# Nanobody edits at the interface with a DUF6950 domain-containing protein

## The sequences and the site

The target was a DUF6950 domain-containing protein, possibly a single domain of it: MIRVSDWETRLSEYIAAMRLEPFAWGQNDCCTFSAGAIEAITGTDPMPEFRGKYDTALGAARTLDGKTLEEVLDAKFDEIPIGFAQRGDLAMFDGCVGVIGGDYGWFVSEDGLERIKRPLWDKAWGVGRG

The starting binder was a 122-residue nanobody: QVQLQESGGGLVQAGGSLRLSCAASGNIDNLFITGWYRQAPGKEREFVAGINLFGRIKYADSVKGRFTISRDNAKNTVYLQMNSLKPEDTAVYYCAVGRLPRFGSEESYRYWGQGTQVTVSS

A model of the two together, with the target as the first chain:
Amino acid sequence: MIRVSDWETRLSEYIAAMRLEPFAWGQNDCCTFSAGAIEAITGTDPMPEFRGKYDTALGAARTLDGKTLEEVLDAKFDEIPIGFAQRGDLAMFDGCVGVIGGDYGWFVSEDGLERIKRPLWDKAWGVGRG
Amino acid sequence: QVQLQESGGGLVQAGGSLRLSCAASGNIDNLFITGWYRQAPGKEREFVAGINLFGRIKYADSVKGRFTISRDNAKNTVYLQMNSLKPEDTAVYYCAVGRLPRFGSEESYRYWGQGTQVTVSS
């Protein structure tokens, strides 16, 4: 995947649109939110198997087809050092994936997006960097 | 509604082992995380271990290497294997479940068990 030339603006518009969206499995969960962010910055949905395909936590887990979320992300993206990760890359915090905005990542919560600072991240992946 | 049934607590000598179980029943389709918390007398409740349906596992530093969390999806049951127990592990252990993927705070867990006592004698 390659980032589109105006990816920064597209990511900002996506985050603004999603800022107050409530959590909903299959529509706005950590997988679908992060996939939407990647689609905004690259033009490609990296996880088309997720959006609209389930509406429960169990349904989301079944979509992983026996793999962990980390294993699915490792298969789709390259891991990078957390200190090297930049805006538009992915971060994992507390079992959930989110999109990096800078010194913090955007992660879904019950009633919108939450900012989780870089020292709390467990792992990071590069998105569309070349 | 969700009901949680904890079991496996008891009295054990230091260095011994216990296995706790947390069985969930009821409307469980939107439960995603299961966590174990513990509370010793006069202390705040603290996180011990968590597991989610995406396969992510997290341990508190104080139990890492001694405790193992696991999940049997067919039985909707989460286990906490506690090895090399120490007197400071003495506490009431609570199973908790929630619908969000995060382990980090008690607000993530909507349903809590009644607790099971673990006592480690020296």

Residues are numbered sequentially along each chain, without an antibody numbering scheme. The target site combined largely nonpolar helical residues (C30, C31, A57, L58, A60, A61, L64 and L69) with strand residues including F93, C96, F107, S109 and E114. Its loops contributed W25, T56, G95 and acidic residues such as D94 and E110.

All structures and effects described here were computed rather than measured, with each effect resting on how a structure prediction model rated the interface. Each candidate was made from the best design so far, called the parent, and compared with it. The first parent was the starting nanobody, which could not be placed reliably on the target.

## Positions across the binder's CDR loops

The first candidate changed F to Y at position 32, in CDR1, and came out behind in the prediction. The edit added a polar hydroxyl to an aromatic ring. Neither design had a dependable placement, so contacts could not explain the loss.

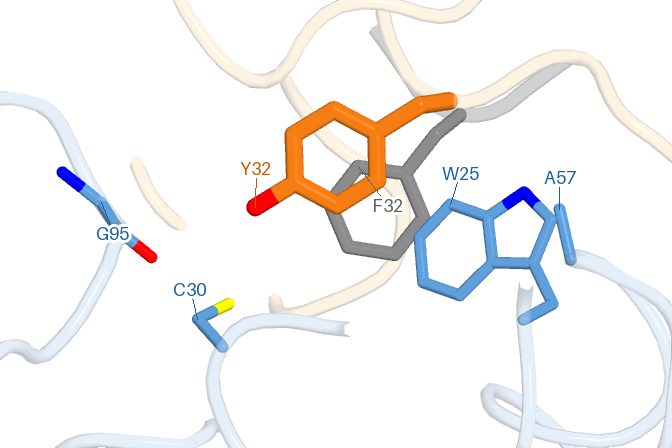
F to Y at position 32, with the old side chain in gray, the new one in orange, and target W25, C30, A57 and G95 in blue. Here and below, any dashes link polar atoms that lie close in one sampled model; only those that persist from model to model count as bonds in the text.

Changing N to V at position 30, also in CDR1, gave a predicted loss. A hydrogen-bonding amide became a branched, nonpolar group, but the complex remained too uncertain to show why that mattered.

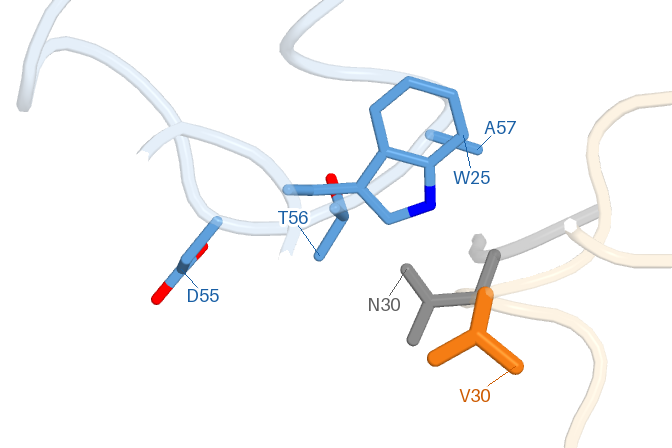
N to V at position 30, with target W25, D55, T56 and A57.

With F to H at position 54 in CDR2 and R to N at position 99 in CDR3, the modelled interface deteriorated. The first edit made a ring smaller and more polar, and the second removed a positive charge. There was still no reliable structure to interpret, and the two effects could not be separated.

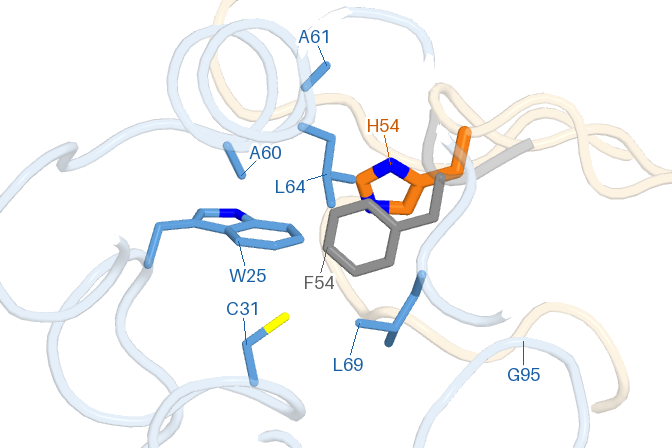
F to H at position 54, with target residues including W25, C31, L64 and L69.

Changing L to Q at position 100, in CDR3, gave a large predicted gain. The nanobody now took up a defined position, with its Q100 hydrogen-bonded to target E110. A leucine side chain cannot donate a hydrogen bond, so the amide probably suited this acidic loop better. The candidate became the parent.

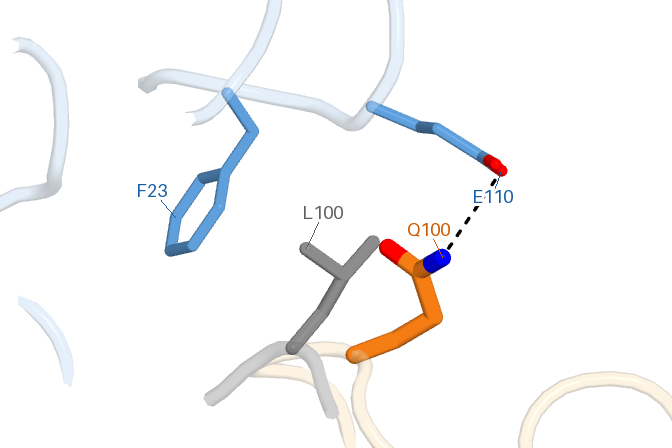
L to Q at position 100, with target F23 and E110.

## The target's helices and strands

The next candidate combined L to V at position 53 in CDR2 with R to Y at position 102 in CDR3, and came out far behind in the prediction. In the parent, L53 lay against target A57 and A61, while R102 contacted target F93 and D94 and formed a salt bridge with E114. With the first side chain shortened and the second uncharged, the binder lost its defined placement. Either edit could have been responsible.

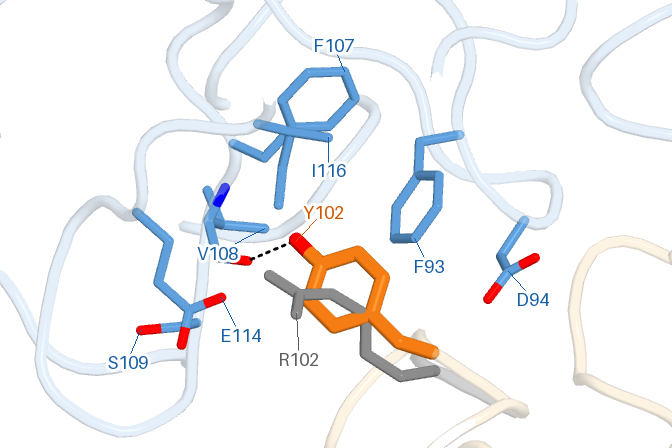
R to Y at position 102, with target residues including F93, D94, F107 and E114.

Two CDR1 edits, D to Y at position 29 and F to Y at position 32, together produced a large predicted loss. Binder D29 had rested against target T56 and made backbone-to-backbone hydrogen bonds with A57 and L58. Binder F32 had sat among target W25, A57 and C96. Such a close approach may have left little room for a new ring or hydroxyl, although the candidate's structure was too uncertain to confirm this.

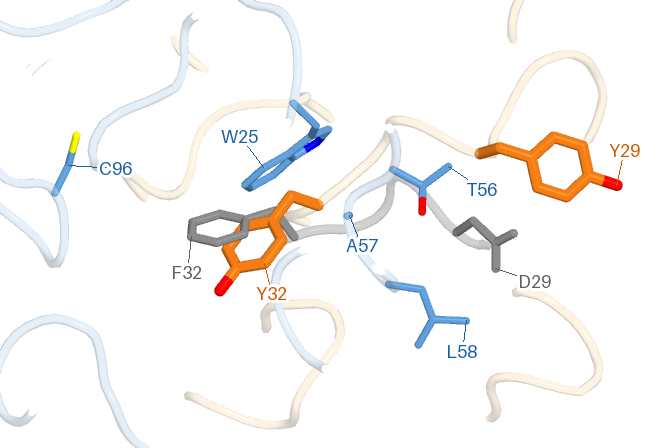
D to Y at position 29 and F to Y at position 32, with target W25, T56, A57, L58 and C96.

After the single CDR3 edit of R to F at position 102, the modelled interface deteriorated. The new ring kept contact with target F93 and reached F107, but the contact with D94 and the salt bridge to E114 disappeared. Elsewhere, binder K58 gained a salt bridge to target D94, and binder Q100 settled against target E110. These additions apparently did not make up for what the arginine had supplied.

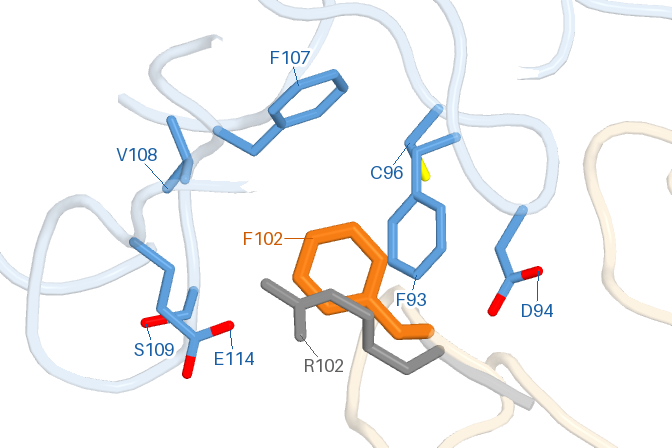
R to F at position 102, with target residues including F93, D94, F107 and E114.

Changing L to A at position 53, in CDR2, left the candidate far behind in the prediction. Leucine had covered target A57 and A61, and without it no reliable complex emerged. Those alanines offer only methyl groups, so the binder probably had to supply the nonpolar bulk to fill the space.

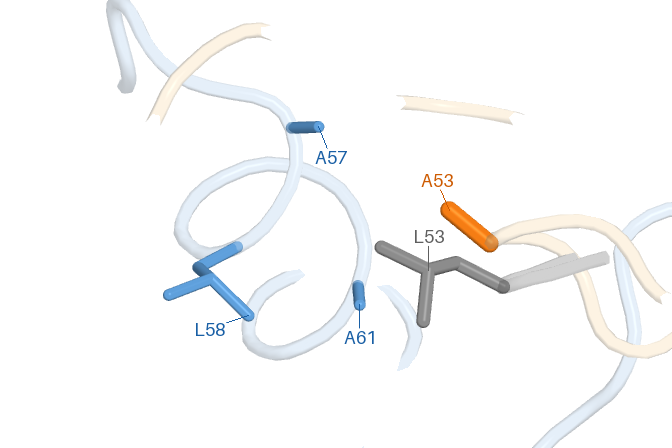
L to A at position 53, with target A57, L58 and A61.

The edit of L to H at position 53 caused a large predicted loss, and the placement again became uncertain. Histidine is much larger than alanine, so size alone did not seem sufficient. Its flat, polar ring was plausibly a poor match for the methyl groups that leucine had covered.

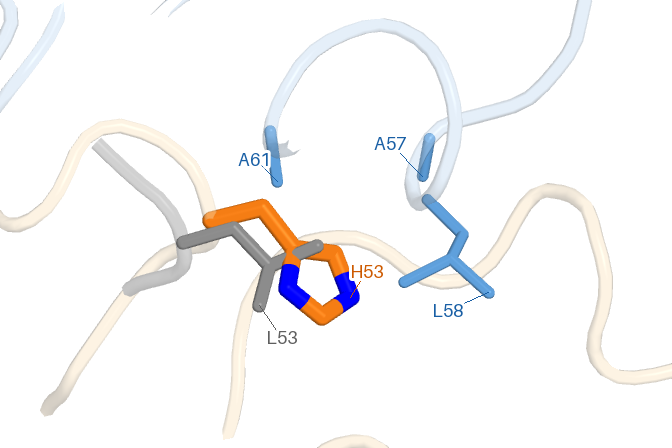
L to H at position 53, with target A57, L58 and A61.

## The acidic loops and the pocket at target L69

A candidate with Q to Y at position 100 and F to R at position 103, both in CDR3, came out behind in the prediction. Binder Y100 lay against target F23 and E110 but lacked glutamine's hydrogen bond. Binder R103 contacted target F93, whereas F103 had rested against target D94 and hydrogen-bonded to it through the binder backbone.

Binder K58 gained a salt bridge to target D94, but binder F32, F54 and R102 lost their contacts with target A57, C31 and F93, respectively. The changes in all three loops suggested a shift in the overall fit, which could not be assigned to either edit.

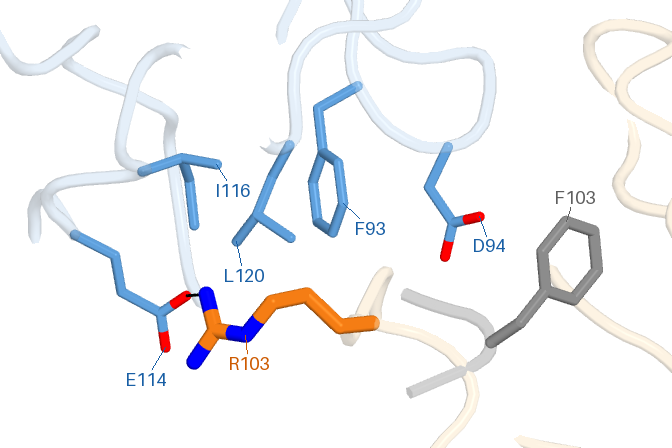
F to R at position 103, with the old binder laid onto the new pose and target F93, D94, E114, I116 and L120 drawn.

With F to Y at position 54 in CDR2 and R to F at position 102 in CDR3, the modelled interface improved. Binder F54 had occupied a pocket formed by target W25, C30, C31, A60, L64 and L69. Tyrosine gave up W25, added A61 and C96, and preserved a backbone-to-backbone hydrogen bond with L69.

Binder F102 met target F93, F107 and S109, losing arginine's links to D94 and E114. Binder K58 gained a salt bridge to target D94, binder P101 reached target S109, and the hydrogen bond from binder Q100 moved to the backbone of target E110. Because F102 alone had been a predicted loss on this same parent, the comparison pointed to Y54 as the helpful edit, at least alongside F102. Its hydroxyl showed no hydrogen bond, so a better fit in the pocket was a plausible reason. Both edits were carried forward.

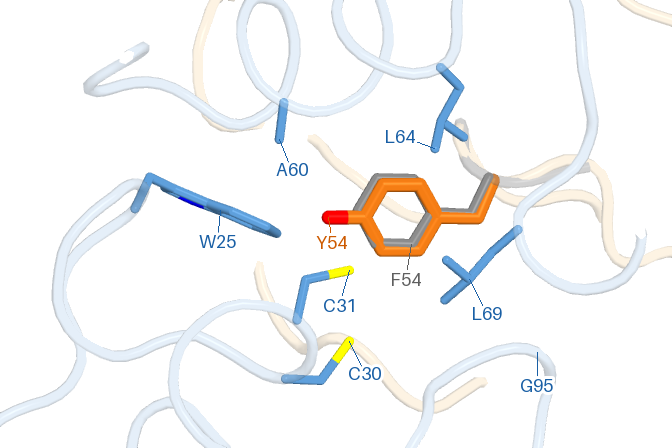
F to Y at position 54, with target residues including W25, C30, C31, A60, L64 and L69.

Changing R to G at position 56 in CDR2 and S to R at position 105 in CDR3 yielded a predicted gain. Binder R56 had contacted target D94 and G95 and formed a salt bridge with D122, while glycine only grazed G95. Binder S105 had lacked a steady partner, but R105 formed a salt bridge with target E114, the former partner of binder R102. Restoring that charge pair may have helped, though glycine's small size and flexibility could also have contributed. This candidate became the parent.

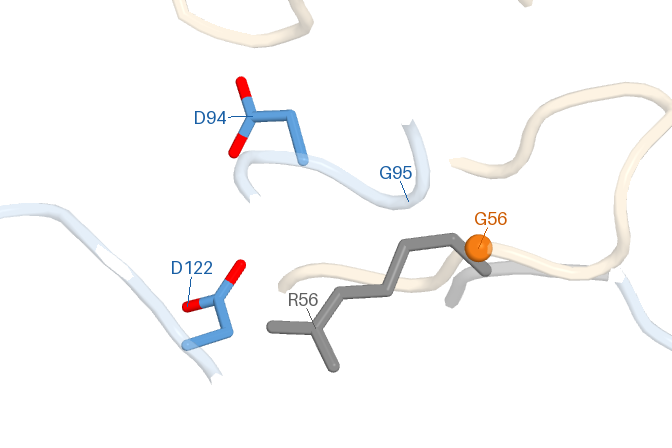
R to G at position 56, with target D94, G95 and D122.

## Around target A57, D94 and E110

The CDR2 edit of L to G at position 53 came out behind in the prediction. Leucine's contacts with target A57 and A61 gave way to faint ones with A61 and L64. Nearby, binder Y54 traded target A61 for C96, which binder F32 no longer reached. Binder N52 gained a hydrogen bond to the backbone of target G95, and binder F102 gained contact with target D94.

The result again suggested a need for nonpolar bulk at position 53. The loss was milder than with alanine, but the parents differed, so it did not show that glycine was the better substitute.

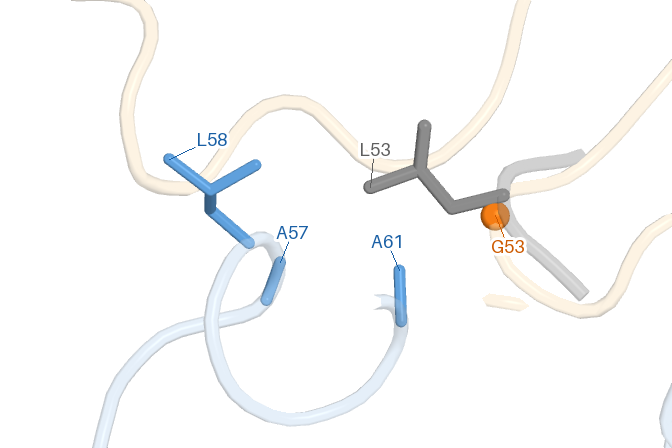
L to G at position 53, with target A57, L58 and A61.

Combining R to N at position 99 with G to T at position 104, both in CDR3, left the prediction essentially unchanged. Binder R99 had formed a salt bridge with target E110, whereas N99 hydrogen-bonded to target W25. Binder G104 had only brushed target D94, but T104 lay against it and hydrogen-bonded to it through both backbone and side chain. Binder K58 also gained a salt bridge to target D122. The exchange brought no net advantage, and the parent was retained.

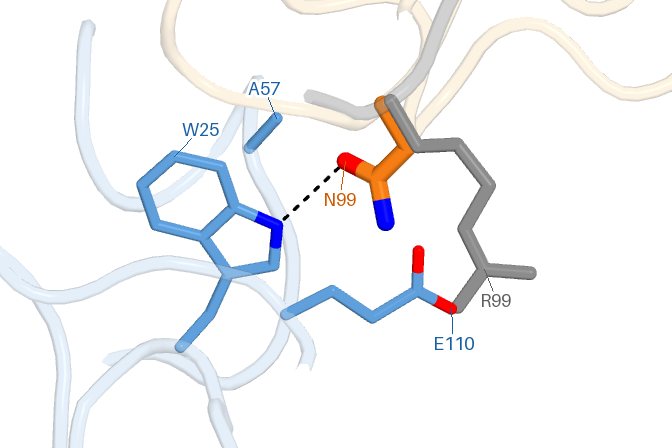
R to N at position 99, with target W25, A57 and E110.

On its own, G to T at position 104 came out about level with the parent and was not adopted. Threonine made the same bonds to target D94, and binder K58 again reached target D122. The added polar contacts may only have repaid the cost of displacing water. Comparison with the preceding candidate also suggested that R and N were roughly interchangeable at position 99 when T104 was present.

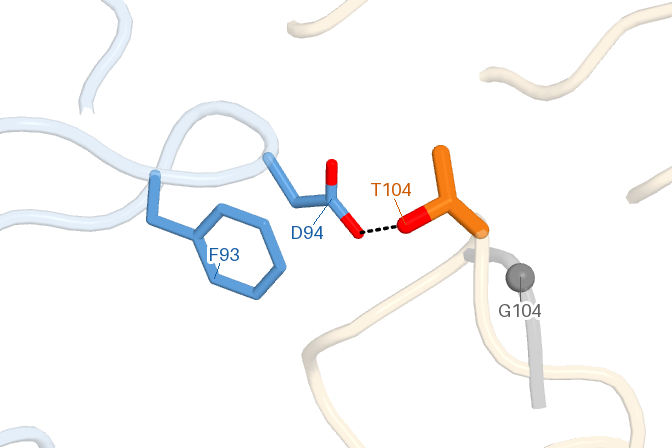
G to T at position 104, with target F93 and D94.

With N to F at position 52, in CDR2, the modelled interface deteriorated sharply. Binder N52 had hydrogen-bonded to the backbone of target D94, and the candidate could no longer be positioned with confidence. A phenyl ring cannot make that bond and may also have been too large for the space.

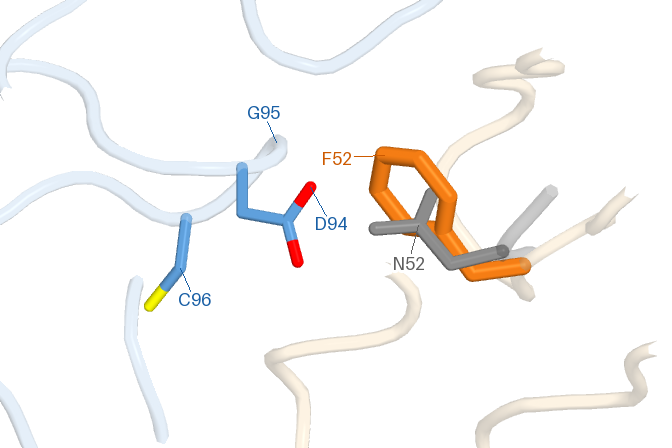
N to F at position 52, with target D94, G95 and C96.

Pairing N to L at position 30 in CDR1 with K to H at position 58 in CDR2 gave a predicted loss. Binder L30 still touched target T56 but lacked asparagine's hydrogen bond to the backbone of A57. Binder H58, shorter than lysine and usually uncharged, scarcely reached target D94, and the salt bridge was lost. Binder F102 gained contact with target S109. Either missing polar interaction could have accounted for the result.

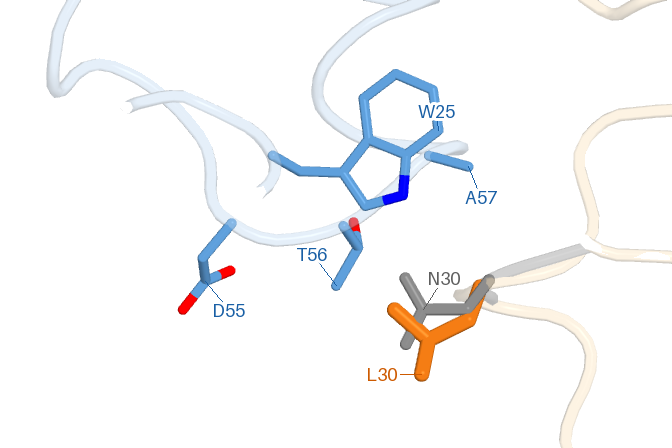
N to L at position 30, with target W25, D55, T56 and A57.

## The interface as a whole

The best design carried F to Y at position 54, R to G at position 56, L to Q at position 100, R to F at position 102 and S to R at position 105. It came out far ahead of the starting nanobody in the prediction, with a confidently modelled interface.

Its sequence was: QVQLQESGGGLVQAGGSLRLSCAASGNIDNLFITGWYRQAPGKEREFVAGINLYGGIKYADSVKGRFTISRDNAKNTVYLQMNSLKPEDTAVYYCAVGRQPFFGREESYRYWGQGTQVTVSS

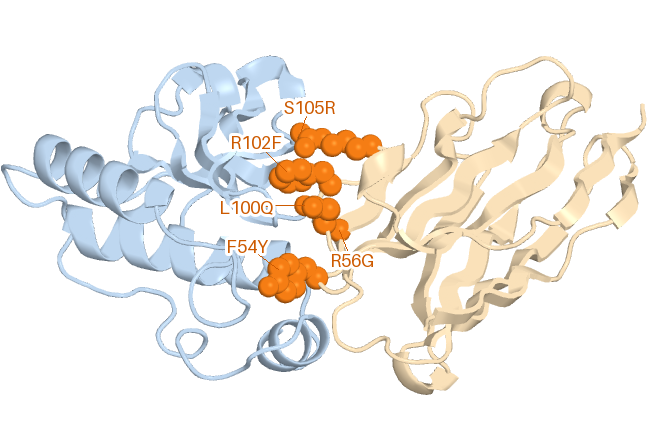
The whole final complex, with the target in pale blue, the binder in pale orange, and side chains that differ from the start as orange spheres.

Against the target's helices, the predictions favored nonpolar bulk from the binder: leucine at position 53 over target A57 and A61, and tyrosine at position 54 in the pocket by target L69. Binder F32 extended this patch to target W25. Around it, the favored design held the target backbone through the main chain of binder D29 and the small amides of N30 and N52.

At the target's acidic residues, the predictions favored hydrogen-bond donors and positive charges. Binder Q100 beside target E110 had the clearest support. The salt bridges from binder K58 to target D94 and from binder R105 to target E114 accompanied gains but were never tested in isolation. Binder F102 and F103 covered target F93, F107 and D94, although F102 was favored only together with Y54.

The predictions argued against small or polar side chains at position 53, a bulky ring at position 52 and leucine at position 100. With less direct structural evidence, they also disfavored tyrosine at position 32 and nonpolar residues at position 30. Extra hydrogen bonds from position 104 brought no predicted gain, so more contacts alone did not make a better design.